An asparagine on a loop lies amid the site studied here, between a run of mostly nonpolar side chains and the two ends of the target sequence. The target is an archaeal flavodoxin-like domain-containing protein, possibly just one domain of it, and the binder is a nanobody of 121 residues. All structures and effects on binding come from computation, and none has been measured.

Target sequence: MKVLIVYYTKYGNTEKVANLIAEGITSVDEHEVTVKNVKKIQLKKEDSYDLLLIGSPNHFGRHVGSIKKFINKLPKSQLRVNAYAVFDTYITADFEKAVKKMEEQISEVLPELTKANPGLSIKVEGTGTSKGPIVKEDLPKCQKFGIKLVQG

Starting nanobody: EVQLVESGGGLVQPGGSLRLSCAASGFPFRFHVMSWVRQAPGKGLEWIGQINGGGDTYYNPSLKSLVTISRDNSKNTLYLQMNSLRAEDTATYYCATYHFYLVTGKPKYYWGQGTTVTVSS

Predicted complex (target, then binder):
């Protein structure tokens, strides 16, 4: 399976979630995982993946603008992909809010794209900011999510 | 490699029902949009409908009342239920899939060898 993970991170926690998901995916067979910051990714012609993962921190109940722009560009890209899943990082009571907003946006711009799994929502320590670290109870969920995505 | 194998075809009387199956291997089945297409003798291909990995279905409007598409992701199997069959439903039935291809390009399609349905007294 070929997997592309695209994320934005401000304090490193969403990046850590992305890397732990990748570790889960690669732990169970010969899978190819590419992990890219959204600000550094260039979608090339004829790039093909089985699965696209998109990750964002929660900002005010939604995903960040750079991730919103990335999703809006997907229908006009040459990227070939069959399925997606999303993940977020949040503080306080914002569980799954950015996940839900990303899923809404993807279903609007790519209505035939399969959602491979319910999104992953990971709590981060912090007051007012998501500086971290990732809450201890949520760390195992990252690798388990990666395993689930390739095992089914 | 992608493999699609249809089964369940045969002779059926007018007004009868039939369920076709498509066994899939060589790709992550649960991620793929799956389609049914048929070809009646001497005619072109006719799209029946499709189902995404999450189970959302889309049908050819002329066939919507006659067919139901479903899937079992745990068995890598696609189904076509056909009811109230008529002689004009006599055809070879194919399952198909493609790598999802964004708006600007041509998808790569994979086809099974088909299963033949004959509706006759």
């Amino acid at each position: 399976m070929k997997v592309l993970i695209v994320y934005y991170t401000k304090y490193g926690n969403t990046e850590k979630v992305a890397n732990l998901i990748a570790e889960g995916i690669t732990s169970v067979d010969e899978h190819e995982v590419t992990v890219k910051n959204v600000k550094k990714i260039q979608l090339k012609k004829e790039d093909s993946y089985d699965l696209l993962l998109i990750g964002s921190p929660n900002h005010f109940g939604r995903h960040v603008g750079s991730i919103k722009k990335f999703i809006n560009k997907l229908p006009k890209s040459q990227l070939r992909v069959n399925a997606y899943a999303v993940f977020d990082t949040y503080i306080t009571a914002d569980f799954e809010k950015a996940v839900k907003k990303m899923e809404e946006q993807i279903s609007e711009v790519l209505p035939e794209l399969t959602k491979a799994n319910p999104g992953l929502s990971i709590k981060v320590e912090g007051t007012g900011t998501s500086k971290g670290p990732i809450v201890k109870e949520d760390l195992p969920k990252c690798q388990k999510f990666g395993i689930k995505l390739v095992q089914g | 490699e992608v493999q699609l194998v249809e089964s369940g075809g045969g002779l059926v009387q007018p007004g009868g029902s039939l369920r076709l199956s498509c066994a899939a291997s060589g790709f992550p089945f649960r991620f793929h949009v799956m389609s049914w297409v048929r070809q009646a003798p001497g005619k072109g291909l006719e799209w029946i409908g499709q189902i995404n990995g999450g189970g959302d279905t889309y049908y050819n409007p002329s066939l919507k009342s006659l067919v139901t598409i479903s899937r079992d992701n745990s068995k890598n199997t696609l189904y076509l239920q056909m009811n109230s069959l008529r002689a004009e439903d006599t055809a070879t039935y194919y399952c198909a899939t493609y790598h999802f291809y964004l708006v600007t390009g041509k998808p790569k399609y994979y086809w099974g060898q088909g299963t033949t349905v004959t509706v006759s007294s």

Residues are numbered sequentially along each chain, not by an antibody scheme. The nanobody's binding loops are CDR1, CDR2 and CDR3. Each mutant is made from the running best, initially the starting design, and compared with it.

Q: Binder Arg30, in CDR1, hydrogen-bonds to the backbone of target Leu149 and rests against Gly152. What does Arg30His do?

A: Predicted binding is weaker, and the mutant has no reliable pose. Histidine is shorter and mostly uncharged, so it may fail to reach the backbone that arginine holds.

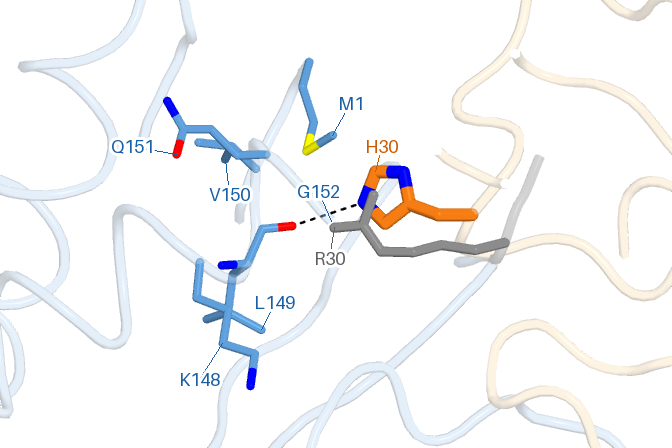
Arg30His near target Leu149 and Gly152, with the old side chain gray, the new one orange and target residues blue. Dashes in these pictures mark polar contacts in a single prediction; the text goes by what most predictions agree on, which may be fewer bonds.

Q: Binder Phe31, also in CDR1, nestles among target Met1, Asp50, Leu51, Ala83 and Ala116, while its backbone hydrogen-bonds to Thr114. How does Phe31Glu fare?

A: It ranks worse. The model cannot place this mutant with confidence, but burying a carboxylate in a largely nonpolar pocket is probably costly.

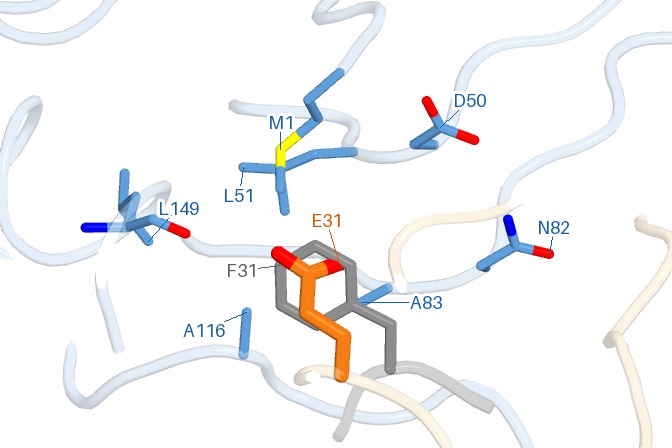
Phe31Glu with target Met1, Asp50, Leu51 and Ala83.

Q: In CDR3, binder Tyr101 leans on target Arg80. What follows from Tyr101His?

A: The ranking is about the same, and the running best keeps tyrosine. No dependable pose shows whether the smaller ring makes a similar contact.

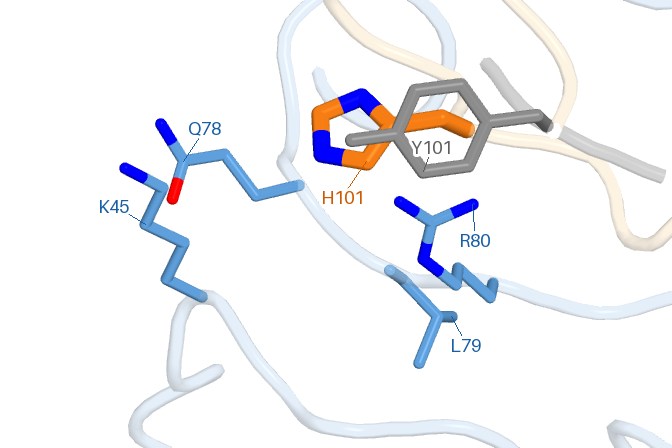
Tyr101His beside target Gln78, Leu79 and Arg80.

Q: Arg30Tyr puts an aromatic ring where the binder's arginine reaches target Leu149 and Gly152. How does it compare?

A: This mutant comes out behind in the prediction, with its placement uncertain. Tyrosine can donate a hydrogen bond, but its rigid, neutral ring is probably a poor substitute for a flexible, positive side chain.

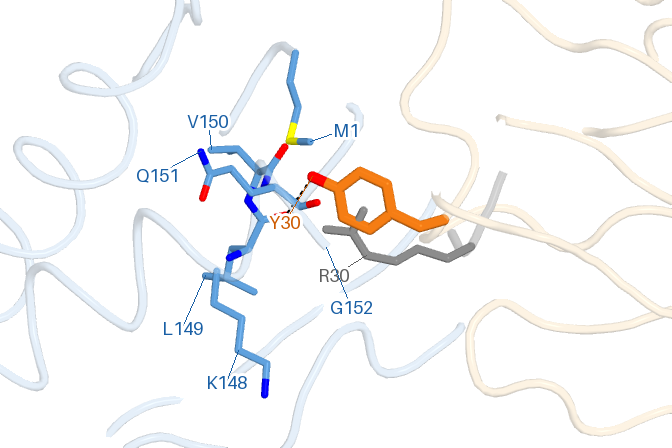
Arg30Tyr near target Leu149, Val150 and Gly152.

Q: What happens with Phe31Asp, which trades the binder's ring beside target Met1, Asp50 and Leu51 for a short acid?

A: The swap is expected to reduce affinity. No trustworthy pose emerges, though lost nonpolar packing and repulsion from target Asp50 are plausible causes.

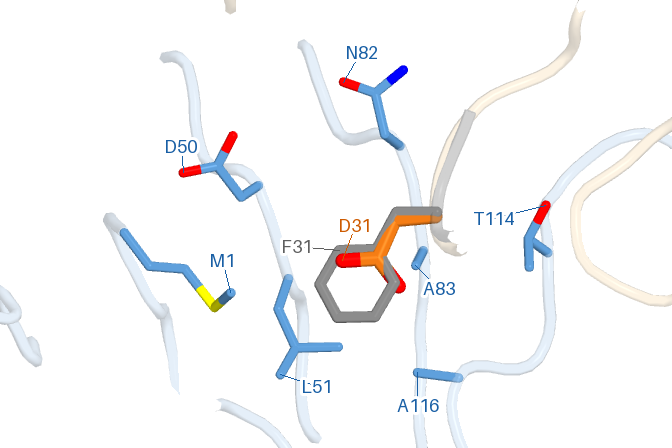
Phe31Asp laid onto the earlier design's pose, with target Met1, Asp50 and Leu51.

Q: Phe31Gln offers a neutral amide to the same target pocket, where the binder's ring touches Leu51 and Ala83. What is the result?

A: By the model, the mutant is less likely to bind, and its position is unresolved. Since glutamine is uncharged, charge alone cannot explain the results here; loss of the ring is the common thread.

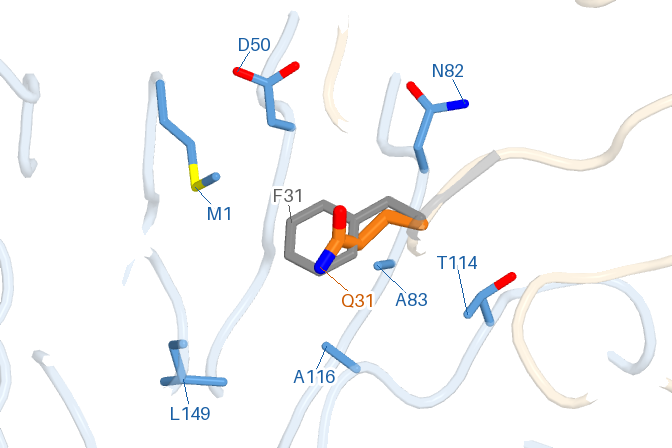
Phe31Gln overlaid on the earlier design's pose, with target Asp50, Ala83 and Ala116.

Q: Phe31Trp enlarges the binder's aromatic group against target Met1, Leu51 and Ala116. Where does it rank?

A: It ranks worse, again without a settled pose. Aromatic character seems insufficient, and the pocket may need something close to phenylalanine in size and shape.

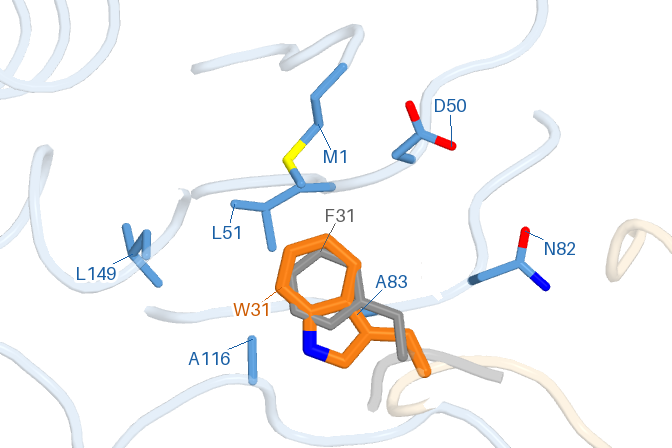
Phe31Trp among target Met1, Leu51, Ala83 and Ala116.

Q: The backbone of binder Gly53, in CDR2, hydrogen-bonds to target Thr114. What is the effect of Gly53Pro?

A: Predicted binding is weaker. The complex is too uncertain to read, but proline lacks a backbone NH and restricts the loop's shape, either of which could disturb that bond.

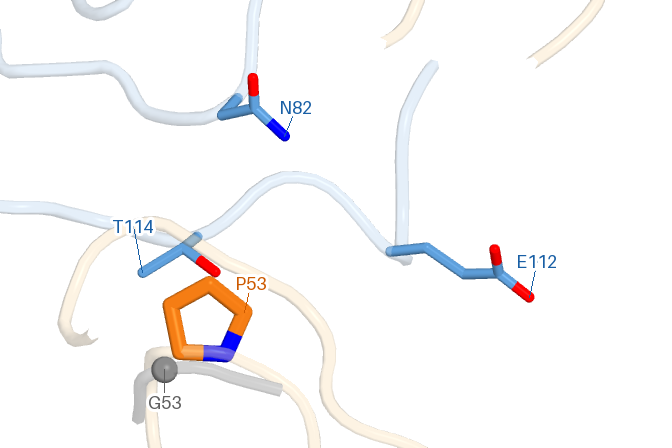
Gly53Pro laid onto the earlier design's pose, with target Asn82, Glu112 and Thr114.

Q: Binder Leu102, in CDR3, sits against target Leu74, Leu79 and Leu110. What does Leu102Phe do?

A: Predicted binding is stronger, and this mutant becomes the running best. The ring keeps those leucines and also reaches target Pro75 and Val81, so it probably covers the nonpolar patch more fully.

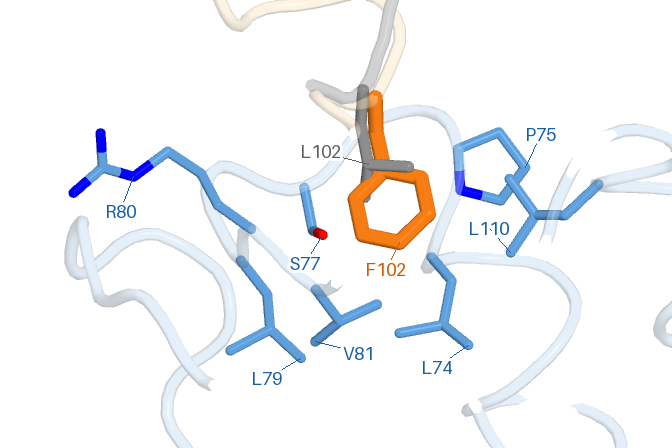
Leu102Phe with target Leu74, Pro75, Leu79, Val81 and Leu110.

Q: Binder His99, in CDR3, only grazes target Asn82. How does His99Glu fare?

A: It comes out ahead in the prediction and is carried forward with Leu102Phe. Glutamate makes equally little contact with Asn82, so the contacts do not explain the gain.

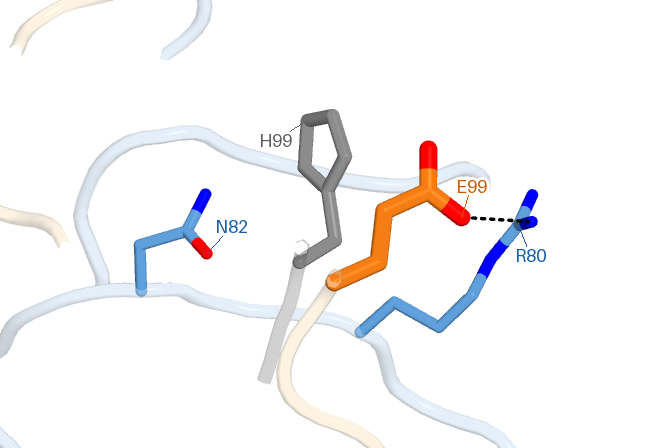
His99Glu near target Arg80 and Asn82.

Q: In the running best, binder Phe100 of CDR3 lies against target Asn82. What comes of Phe100Val?

A: The mutant ranks worse. Valine still touches Asn82, and the backbone of binder Tyr98 gains a hydrogen bond to it, but bonds from binder His32 to target Asn82 and from binder Gln50 to target Glu112 disappear. The larger ring may help position the neighbouring loops.

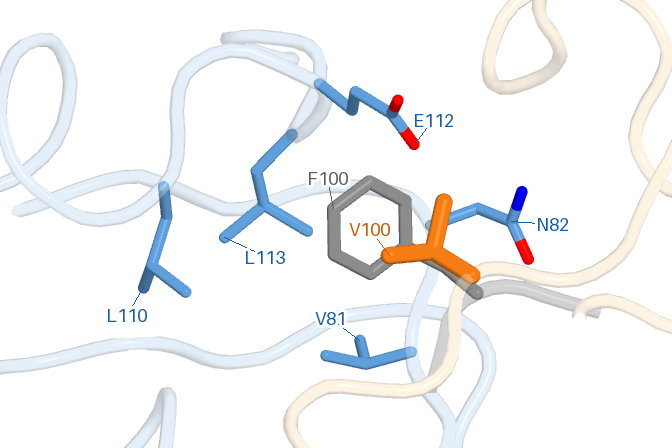
Phe100Val with target Val81, Asn82 and Glu112.

Q: Binder His32, in CDR1, both touches and hydrogen-bonds to target Asn82. What does His32Tyr change?

A: The swap is expected to reduce affinity. Tyrosine stays against Asn82 but bonds to target Asp50 instead, while binder Arg30 gains a bond to the backbone of target Ala116. These apparently do not compensate for histidine's fit with Asn82.

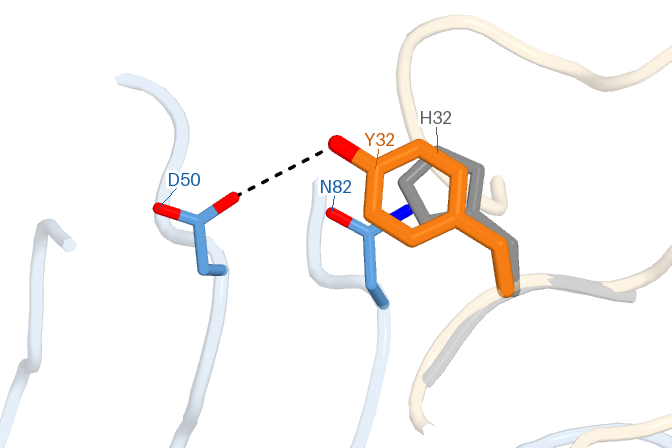
His32Tyr beside target Asp50 and Asn82.

Q: Binder Phe31 now touches target Asn82 as well as its earlier partners. How does Phe31Trp do in this background?

A: Predicted binding is far weaker, and the model finds no convincing arrangement. As before, the indole is probably too bulky for the pocket.

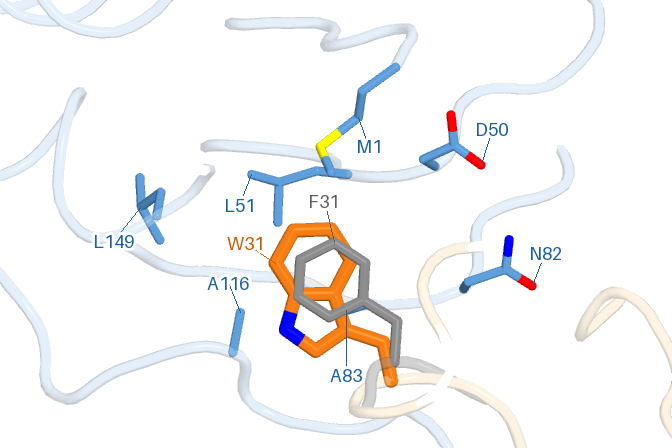
Phe31Trp with target Met1, Asp50, Asn82 and Ala116.

Q: Phe100Glu replaces the binder's ring on target Asn82 with an acid. What is the outcome?

A: It falls far behind in the prediction. The carboxylate lies close to target Glu112, and binder His32 loses its hydrogen bond to Asn82. Repulsion added to loss of the ring could explain why this costs more than valine.

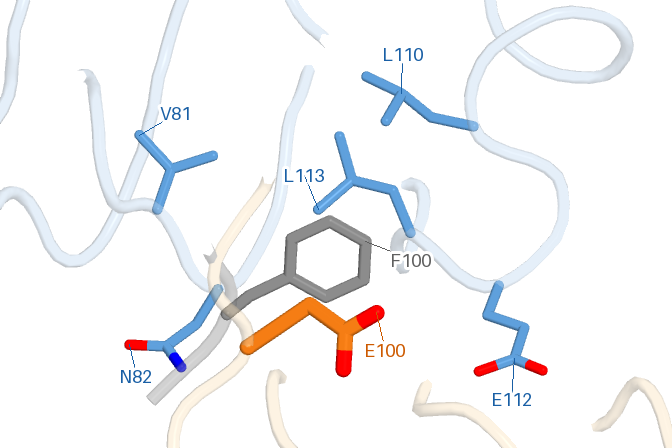
Phe100Glu near target Asn82, Glu112 and Leu113.

Q: Binder Pro28, in CDR1, contacts target Met1 and Asp50. Where does Pro28Ile rank?

A: It ranks better and joins the running best. Isoleucine touches the same residues, leaving the cause open; a closer nonpolar fit or a freer backbone might contribute.

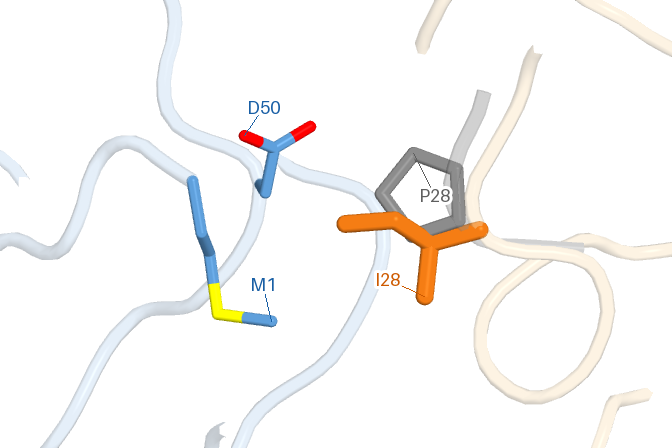
Pro28Ile beside target Met1 and Asp50.

Q: With Ile28 in place, binder Gly53 still bonds through its backbone to target Thr114. What does Gly53Pro do here?

A: The mutant is far less likely to bind, by the model. Proline touches Thr114 without the hydrogen bond. Binder Arg30 loses its bond to the backbone of target Val150, and binder Phe31 and His32 lose packing against target Asp50 and Asn82, respectively. Binder Val103 picks up target Ser77 and Gln78, suggesting that the whole nanobody shifts.

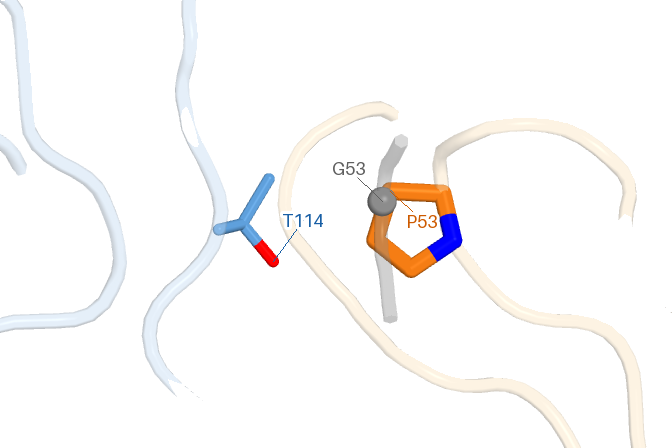
Gly53Pro next to target Thr114.

Q: Binder Tyr98, in CDR3, has no consistent contact with the target in the running best. What follows from Tyr98Met?

A: The swap is expected to enhance affinity and is kept. Methionine merely brushes target Asn82, but binder Phe100 now meets target Val81, and binder Tyr101 hydrogen-bonds to the backbone of target Leu110 and Pro111. Binder Tyr58 gives up its bond to Pro111. The benefit looks indirect, perhaps because a flexible side chain lets CDR3 settle differently.

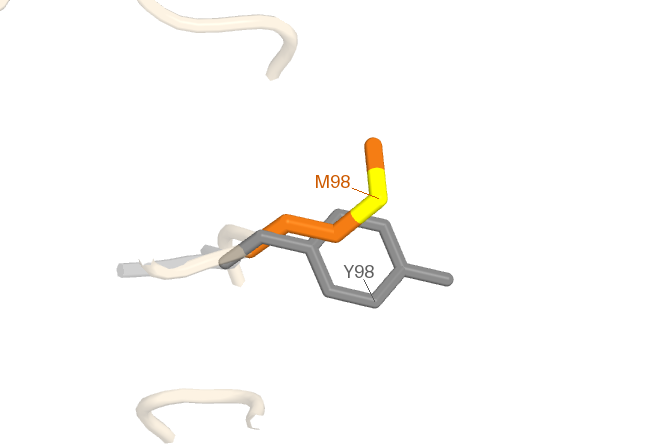
Tyr98Met, with no target residue close enough to be drawn.

Q: Binder Arg30 now bonds to the backbone of target Leu149 and Val150 and lies against Gly152. How does Arg30His fare in this setting?

A: Predicted binding is much weaker. Histidine only skims target Thr114, Leu149 and Gly152, and binder Tyr101 loses its bond to target Leu110. Arginine's reach and hydrogen-bond donors are probably what is missing.

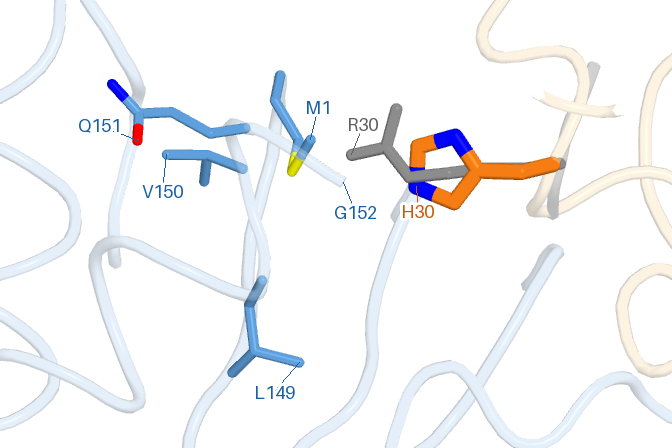
Arg30His near target Leu149, Val150 and Gly152.

The best design overall carries Pro28Ile + Tyr98Met + His99Glu + Leu102Phe. It ranks far better than the start, and its interface is predicted with confidence.

Its sequence: EVQLVESGGGLVQPGGSLRLSCAASGFIFRFHVMSWVRQAPGKGLEWIGQINGGGDTYYNPSLKSLVTISRDNSKNTLYLQMNSLRAEDTATYYCATMEFYFVTGKPKYYWGQGTTVTVSS

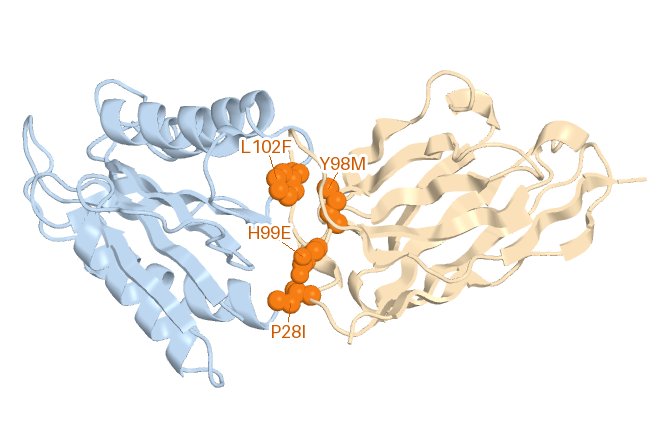
The whole final complex, with the target pale blue, the binder pale orange and side chains that differ from the start as orange spheres.

The predictions favor a binder anchored through CDR1, with Arg30 reaching the backbone of target Leu149 and Val150, Phe31 filling the pocket around target Leu51 and Ala83, and His32 bonding to target Asn82. Isoleucine is preferred to proline at binder position 28. In CDR2, Gly53 keeps a backbone bond to target Thr114, while binder Gln50, Asn52 and Tyr58, none of them varied, gather around target Glu112.

In CDR3, the predictions favor methionine at 98 and glutamate at 99, for reasons that remain uncertain, and phenylalanine at 100 and 102. This loop's modelled contacts move between designs. In the best one, binder Phe102 rests on target Arg80 rather than the leucine patch, the backbone of binder Glu99 bonds to target Asn82, and binder Tyr101 lies along target Leu110, Pro111 and Leu113.

By the model, the binder should avoid histidine or tyrosine at 30, polar or oversized side chains at 31, tyrosine at 32, proline at 53, and a small or acidic residue at 100, especially an acid facing target Glu112.